Biochemist: Which surface of the target does this minibinder cover?

Structural biologist: It lies across a patch of helices, strands and loops on a DCL family protein from Betaproteobacteria, taking in an aromatic loop residue, several polar groups and a cluster of positive side chains. Both the structures and the outcomes are computed, with no laboratory measurement behind them.

Biochemist: The target sequence is: MARKKPIVLETISFDTQTLALNFFHEMLQRYVPGEQVMPEDTLHLAELFKRHPTYLSKVGPGVKYFEVMPEQFNSQCFCAVLNDGTKEGFSYRKCVTQKGD

The starting binder is: HFDFEEVLAAIDEGTRGETIYSLEEGLKEAKFLKRYARSREERRAISNFINMLKGYLRYYRNPKEPKPLDAAADQALWKFMKVANRIYRRNFQ

Predicted starting complex, target first:
């Protein structure tokens, strides 16, 4: 059952949570671990990242760029590479739902 | 059919007991669906999801265990849901 809550970002909006989840899932699928996220995708991903429940602690000195990193369960995730060189893996699902933490 | 997204919602928002209950029920259903898998792709997606649920369950039963990274769950859930929906349509619709 699709959720009815719209997700509104500065760069793109979705009529439902399910549409947003599918969009960012498809974005993630276009990359393999170690790849930097392309500029157009970065625009949307940066706005999504601001929604993360612990964004202020994760953003630290600021995001330099995004990449994709390997994860448990034979999966991968987005990763914010910060200006100090640290890497912060994050859940796009938590960014969409704003739940947890 | 079973609402696997509610399992992740329980991880995000539930009490320890609610989360353990949801994980146990989700694990039981994922194991049931595995019996109806017909391809390597289906079996792999279900096995990865089962391993994820077991990891969370170990953590919530004993917090000394490492907690699975929530970022890893995003893709595992999506791949599993695709397979679960296919099995439901093929066998139980």
């Amino acid at each position: 059952m699709a959720r009815k809550k719209p997700i509104v970002l500065e760069t793109i909006s979705f009529d439902t949570q399910t549409l947003a989840l599918n969009f960012f899932h498809e974005m993630l699928q276009r990359y393999v671990p170690g790849e930097q996220v392309m500029p157009e995708d970065t625009l949307h991903l940066a706005e999504l990242f601001k929604r993360h429940p612990t964004y202020l602690s994760k953003v630290g000195p600021g995001v330099k760029y995004f990449e994709v990193m390997p994860e448990q369960f034979n999966s991968q995730c987005f990763c914010a590479v910060l200006n100090d060189g640290t890497k912060e893996g994050f859940s796009y699902r938590k960014c969409v739902t704003q739940k947890g933490d | 059919h079973f609402d696997f997204e509610e399992v992740l919602a329980a991880i995000d928002e539930g009490t320890r007991g609610e989360t353990i209950y949801s994980l146990e029920e989700g694990l039981k259903e994922a194991k049931f669906l595995k019996r109806y898998a017909r391809s390597r792709e289906e079996r792999r997606a279900i096995s990865n999801f089962i391993n994820m649920l077991k990891g969370y369950l170990r953590y919530y039963r004993n917090p000394k265990e490492p907690k699975p990274l929530d970022a890893a769950a995003d893709q595992a859930l999506w791949k599993f849901m695709k397979v679960a929906n296919r099995i439901y349509r093929r066998n139980f619709q």

Each design is compared with its parent, the best design so far. So, Q75D: good idea or bad idea for binding?

Structural biologist: Good idea; predicted affinity rises sharply. Gln75, on binder helix 4, hydrogen-bonds to the target's Gln29 and Gln76 backbone and rests against its Ser75. Aspartate keeps all that and also fits against target Leu28 and Gln76, suggesting that the shorter side chain sits more snugly. This design becomes the parent.

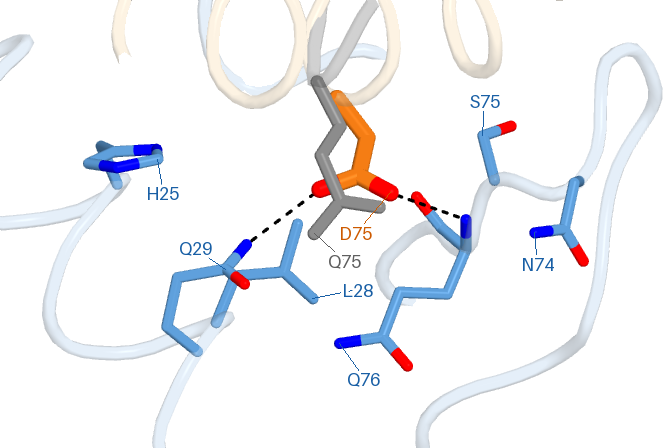
Q75D, with the old side chain gray, the new one orange, and target residues including Leu28, Gln29 and Gln76 blue. These views use one predicted model apiece and draw its polar contacts as dashes; the description keeps to bonds found in a majority of the models.

Biochemist: Does the A71S design outperform the parent at binding?

Structural biologist: No, they are predicted to perform alike. Ala71 on binder helix 4 nestles against target Cys77, Phe90 and Ser91. Serine trades the Ser91 contact for a hydrogen bond to target Glu71, apparently an even exchange. Alanine stays.

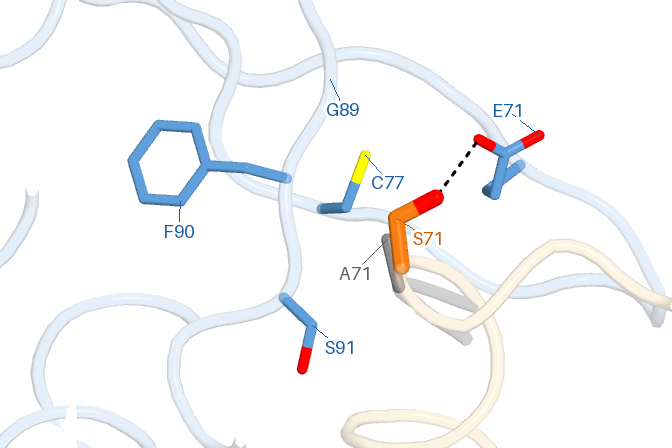
A71S beside target Glu71, Cys77, Phe90 and Ser91.

Biochemist: Would W78T make a stronger or a weaker candidate?

Structural biologist: Weaker, by the prediction. Trp78 on binder helix 4 spans target His25 and Gln29, while threonine reaches only His25. A salt bridge from binder Glu6 to target Arg3 also goes. The broad ring probably covers this target helix better, and it is kept.

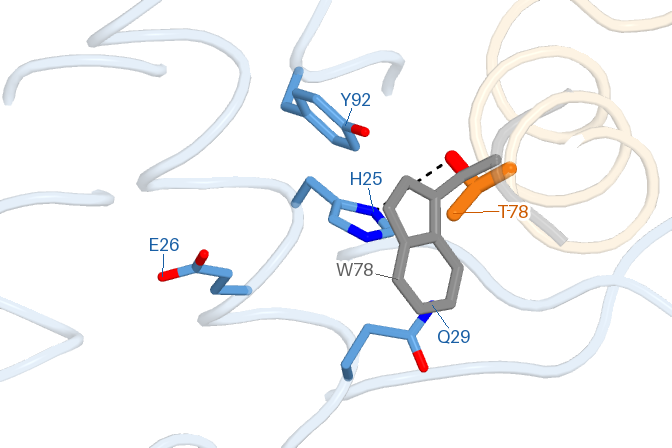
W78T near target His25 and Gln29.

Biochemist: Hypothetically, would D74N make binding worse or better?

Structural biologist: Far worse, as modelled. Asp74 on binder helix 4 hydrogen-bonds to target Ser91 and the backbone of Tyr92 and Arg93, and forms a salt bridge with that arginine. Asparagine manages only a hydrogen bond to Tyr92 and contact with Arg93. The side chains are similar in size, so the site likely needs the carboxylate's charge and its ability to accept hydrogen bonds. Asp74 stays.

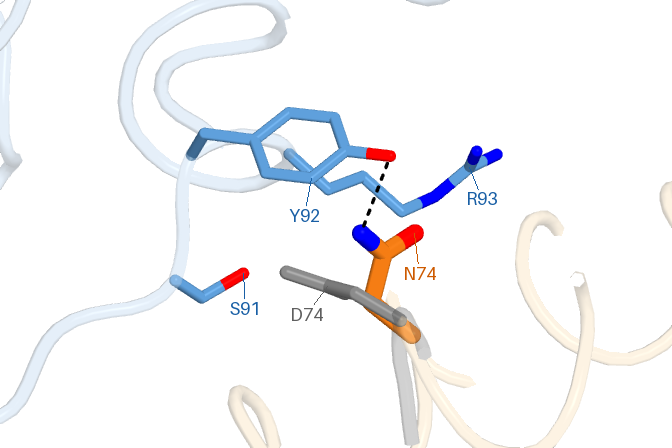
D74N with target Ser91, Tyr92 and Arg93.

Biochemist: Is A9D a good idea or a bad one?

Structural biologist: A good one, as predicted affinity rises. Ala9 on binder helix 1 has no lasting target contact, whereas aspartate forms salt bridges with target Arg3 and Arg93. Binder Glu5 and Asp12 gain bridges to target Arg3 and Lys94 respectively, although binder Asp74 loses its own to Arg93. Extra negative charge seems to suit this basic patch, and A9D joins Q75D in the parent.

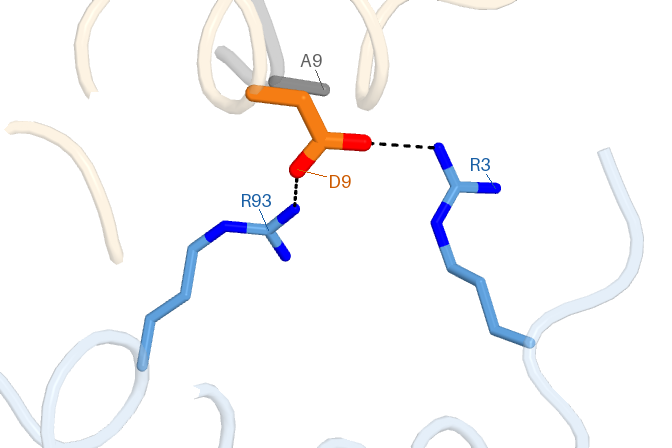
A9D with target Arg3 and Arg93.

Biochemist: Does N48D outperform this parent?

Structural biologist: No, the predictions are about level. Asn48 on binder helix 3 leans on target Phe73, and aspartate does the same, with no new partner for its charge. The change is not carried forward.

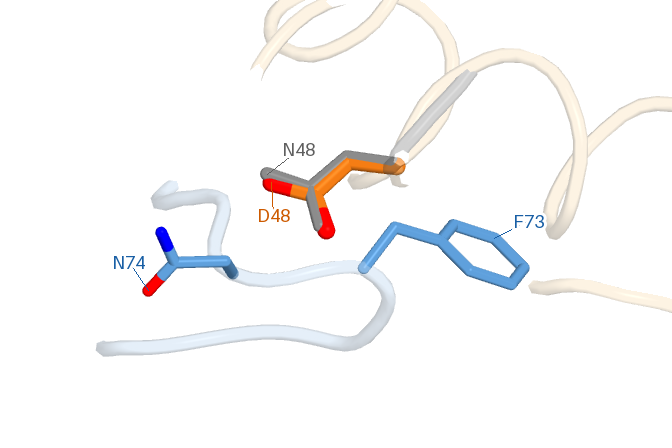
N48D beside target Phe73 and Asn74.

Biochemist: Is D75K a stronger or a weaker candidate?

Structural biologist: Much weaker, the prediction suggests. Binder Asp75 fits among target Leu28, Ser75 and Gln76 and hydrogen-bonds to Gln29 and the Gln76 backbone. With lysine, the binder cannot be placed reliably, so there are no new contacts to interpret. A long, positive side chain presumably suits neither the space nor its hydrogen-bond donors. Asp75 remains.

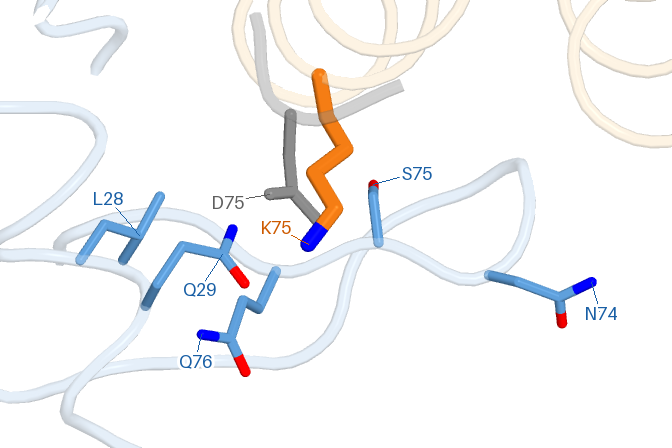
D75K with target Leu28, Gln29, Ser75 and Gln76.

Biochemist: Would D3E make the binder worse or better?

Structural biologist: Worse, as computed. Asp3, in a loop near the binder's amino terminus, forms a salt bridge with target Arg3, while glutamate finds no stable partner. The charge is the same, so reach or flexibility may make the difference. The parent keeps Asp3.

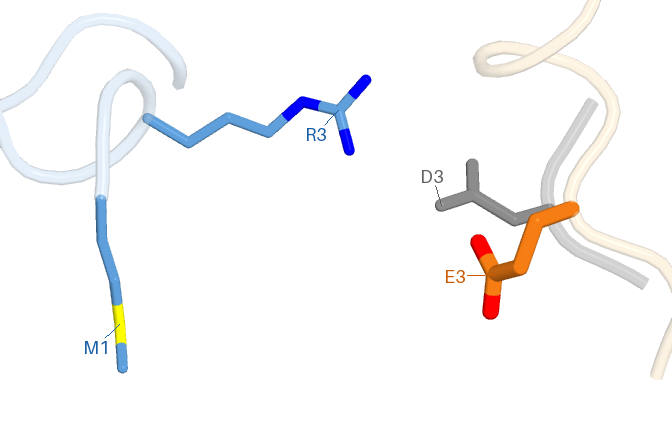
D3E near target Met1 and Arg3.

Biochemist: And E5W, good idea or bad?

Structural biologist: Bad; predicted binding drops. Glu5 on binder helix 1 pairs with target Arg3 and Arg93, while tryptophan lies against target Met1 instead. Binder Asp9 also loses its bridges to both arginines, though binder Asp74 regains one to Arg93. The nonpolar contact apparently cannot make up for the disrupted charge network, so Glu5 stays.

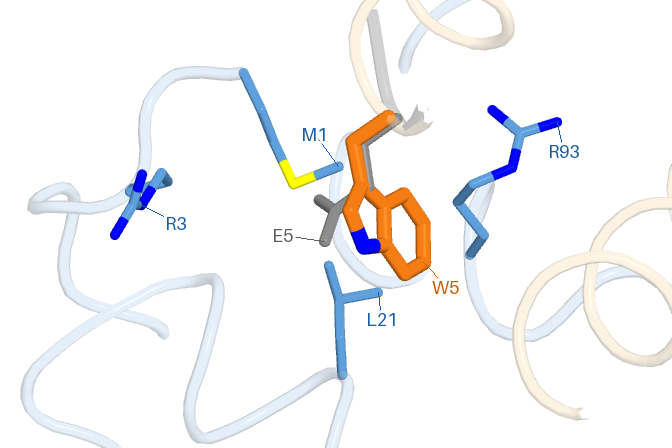
E5W with target Met1, Arg3 and Arg93.

Biochemist: Does A71Y outperform the parent?

Structural biologist: No, it is predicted to underperform. Tyrosine keeps the alanine's contacts with target Cys77, Phe90 and Ser91 and adds Met69, Glu71 and Gly89, but binder Asp12 loses its bridge to target Lys94. Since serine is tolerated here, the bulky ring may shift how the binder sits, despite touching more of the target. Ala71 is retained.

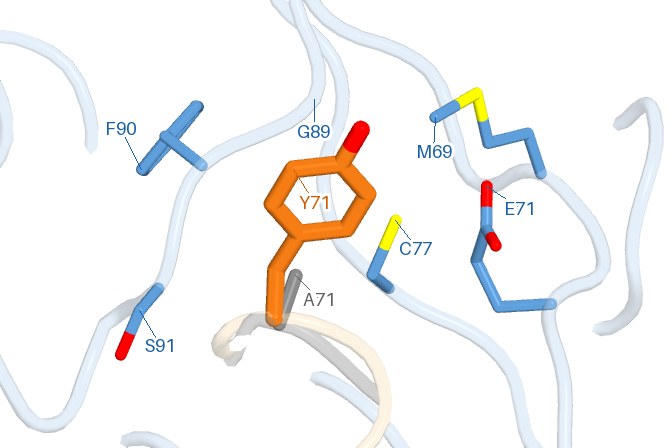
A71Y among target Met69, Glu71, Cys77, Gly89, Phe90 and Ser91.

Biochemist: Would R44H be a stronger or a weaker candidate?

Structural biologist: Neither; it looks equivalent in the prediction. Arg44 on binder helix 3 only grazes target Asn74, and histidine makes no consistent contact, so there is probably little to lose. The parent is unchanged.

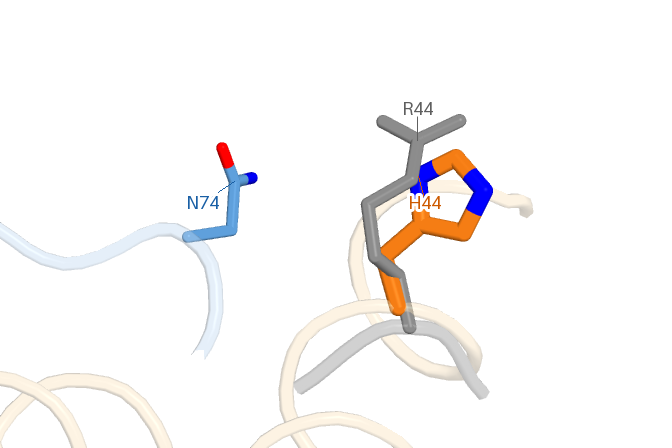
R44H near target Asn74.

Biochemist: Suppose the change is A72R. Worse or better?

Structural biologist: Far worse, as modelled. Ala72 on binder helix 4 tucks against target Glu71, Gln72 and Phe73, with its backbone hydrogen-bonded to target Ser75. Arginine touches Glu71 and bonds to Gln72 but loses Phe73 and Ser75. Contacts shift elsewhere too, with binder Asp3 and Asp12 losing salt bridges. The spot is probably too tight for arginine, and alanine stays.

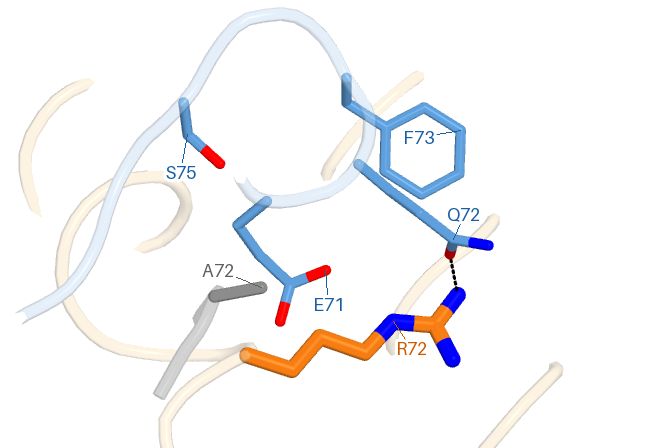
A72R with target Glu71, Gln72, Phe73 and Ser75.

Biochemist: A76V: good idea or bad idea?

Structural biologist: Good idea; computed affinity goes up. Ala76 on binder helix 4 just brushes target Phe73 and Ser75, and valine adds only a light touch on target Gln72, which hardly explains the gain. The effect may be indirect: binder Asn48, Asn51 and Leu69 gain contacts with target Asn74, Phe73 and Glu71 respectively, while a few others disappear. A76V is carried forward with Q75D and A9D.

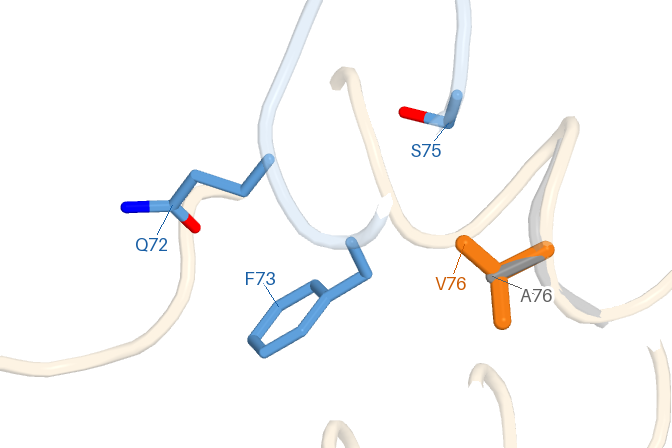
A76V beside target Gln72, Phe73 and Ser75.

Biochemist: Does D12M outperform that parent?

Structural biologist: No, their predicted binding is similar. Asp12 on binder helix 1 forms salt bridges with target Arg93 and Lys94 and touches Lys99 and Gly100. Methionine simply lies against Arg93 and Lys94, while binder Glu5 switches its bridge from target Arg3 to Arg93, perhaps compensating. Asp12 stays.

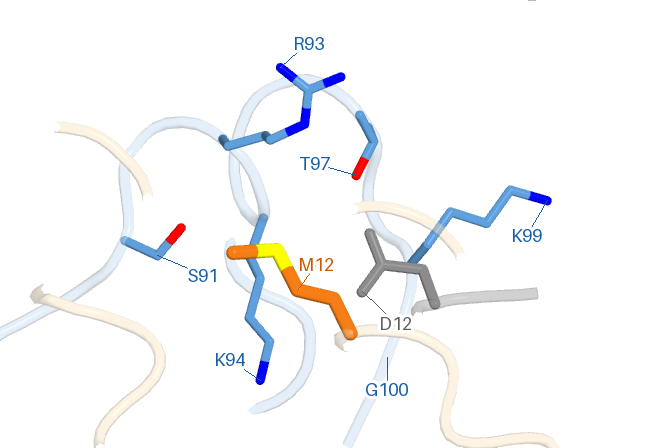
D12M with target Arg93, Lys94, Lys99 and Gly100.

Biochemist: Would M52D give a stronger or a weaker candidate?

Structural biologist: A far weaker one, by the prediction. Met52 on binder helix 3 rests on target Phe73, and with aspartate no trustworthy arrangement of the complex emerges. A likely reason is that a nonpolar partner for the ring gives way to a charge that is costly to shield from water. Met52 is kept.

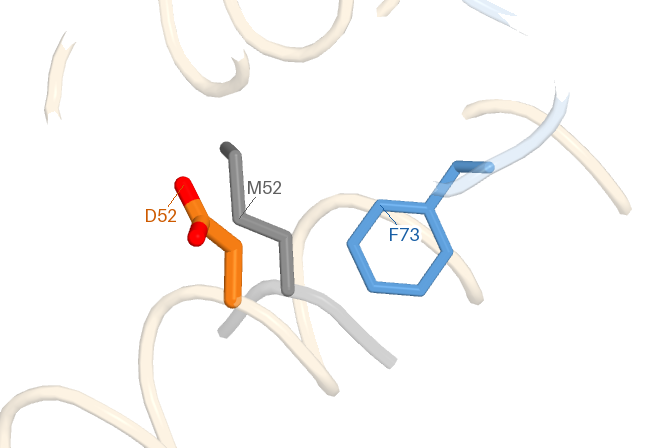
M52D beside target Phe73.

Biochemist: With Val76 now in the binder, would N48D make it worse or better?

Structural biologist: Neither, as computed. Binder Asn48 now hydrogen-bonds to target Asn74 and the Phe73 backbone, as well as leaning on Phe73. Aspartate only skims both residues, so those bonds seem to add little overall. The parent keeps asparagine.

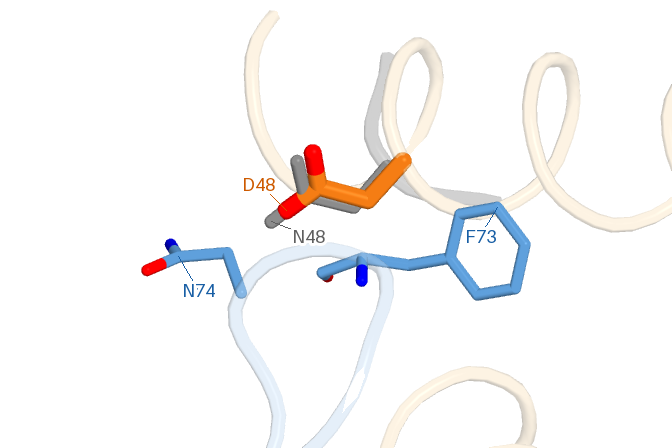
N48D with target Phe73 and Asn74.

Biochemist: Is D12H a good or a bad idea?

Structural biologist: Neither, really; predicted binding holds steady. Histidine gives up the aspartate's bridges to target Arg93 and Lys94 and touches only Gly100. Binder Glu5 again moves from target Arg3 to Arg93. As with methionine, the bridges at this position look dispensable, though Asp12 remains.

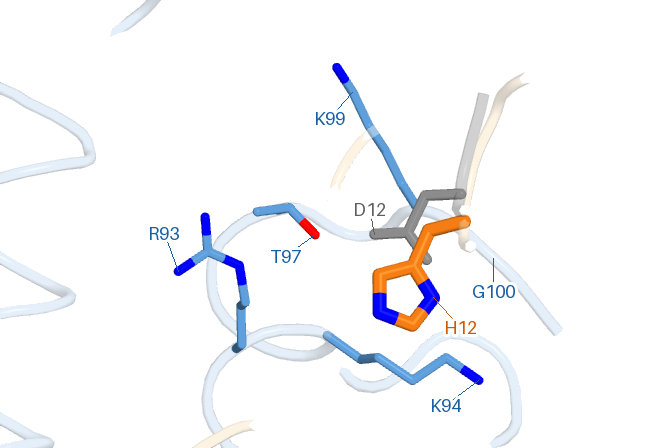
D12H near target Arg93, Lys94, Lys99 and Gly100.

Biochemist: Does A71S outperform the current parent?

Structural biologist: No, they are again predicted to perform alike. Both side chains contact target Cys77 and Phe90, and serine adds a hydrogen bond to target Glu71. That bond may merely replace bonds to water. Alanine stays.

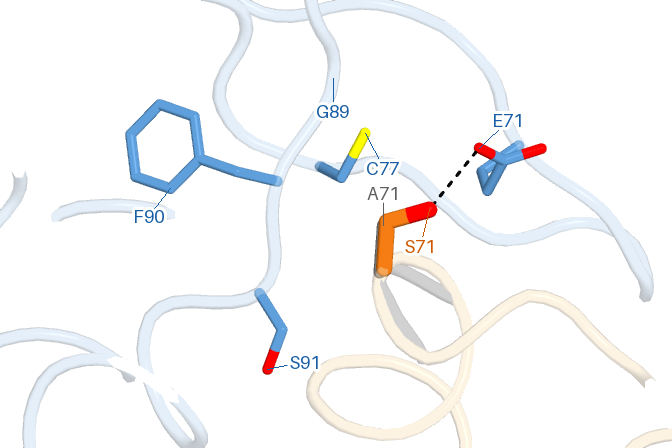
A71S with target Glu71, Cys77 and Phe90.

Biochemist: Would L8F be a stronger or a weaker candidate?

Structural biologist: Neither; it is modelled as equivalent. Leu8 on binder helix 1 sits against target Arg93, which phenylalanine scarcely reaches, and binder Asp12 loses its bridge to target Lys94. Neither contact appears decisive, and Leu8 is retained.

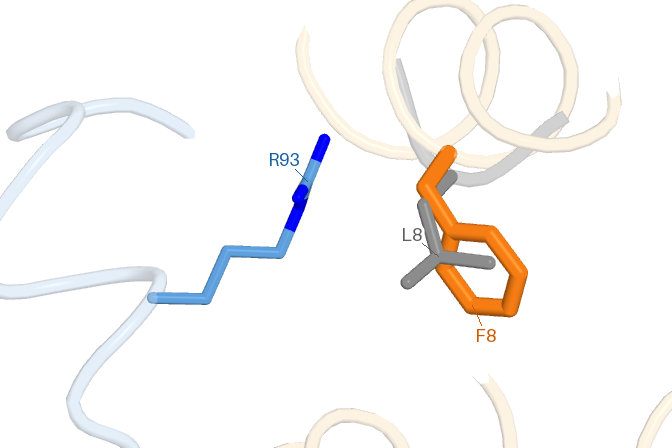
L8F beside target Arg93.

Biochemist: Which design comes out best overall?

Structural biologist: The one carrying A9D, Q75D and A76V. It is predicted to bind far better than the starting design, with a confidently modelled interface. Its sequence is: HFDFEEVLDAIDEGTRGETIYSLEEGLKEAKFLKRYARSREERRAISNFINMLKGYLRYYRNPKEPKPLDAAADDVLWKFMKVANRIYRRNFQ

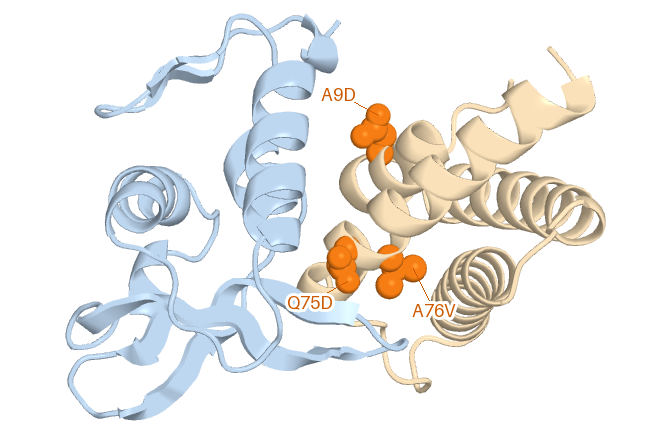
The whole final complex, with the target pale blue, the binder pale orange, and the side chains changed by A9D, Q75D and A76V as orange spheres.

Biochemist: So what does this target want from a binder?

Structural biologist: The predictions favor an interface centred on binder helix 4, with short acidic side chains as anchors: Asp74 against target Ser91, Tyr92 and Arg93, and Asp75 against target Gln29 and Gln76. Around them, the binder does best with alanine or serine at 71, alanine at 72, valine at 76 and a broad tryptophan ring at 78. Binder Met52 gives target Phe73 a nonpolar partner, and the binder's acidic Asp3, Glu5 and Asp9 complement the patch around target Arg3 and Arg93. Binder positions 8, 12, 44 and 48 tolerate the changes tried.

The predictions disfavor bulk at binder positions 71 and 72, a neutral amide at 74, lysine at 75, a small threonine at 78 and an acid at 52. They also argue against lengthening the binder's Asp3 or trading its Glu5 for a large aromatic. Negative charge is favored where the target offers it a positive partner or well-placed hydrogen-bond donors.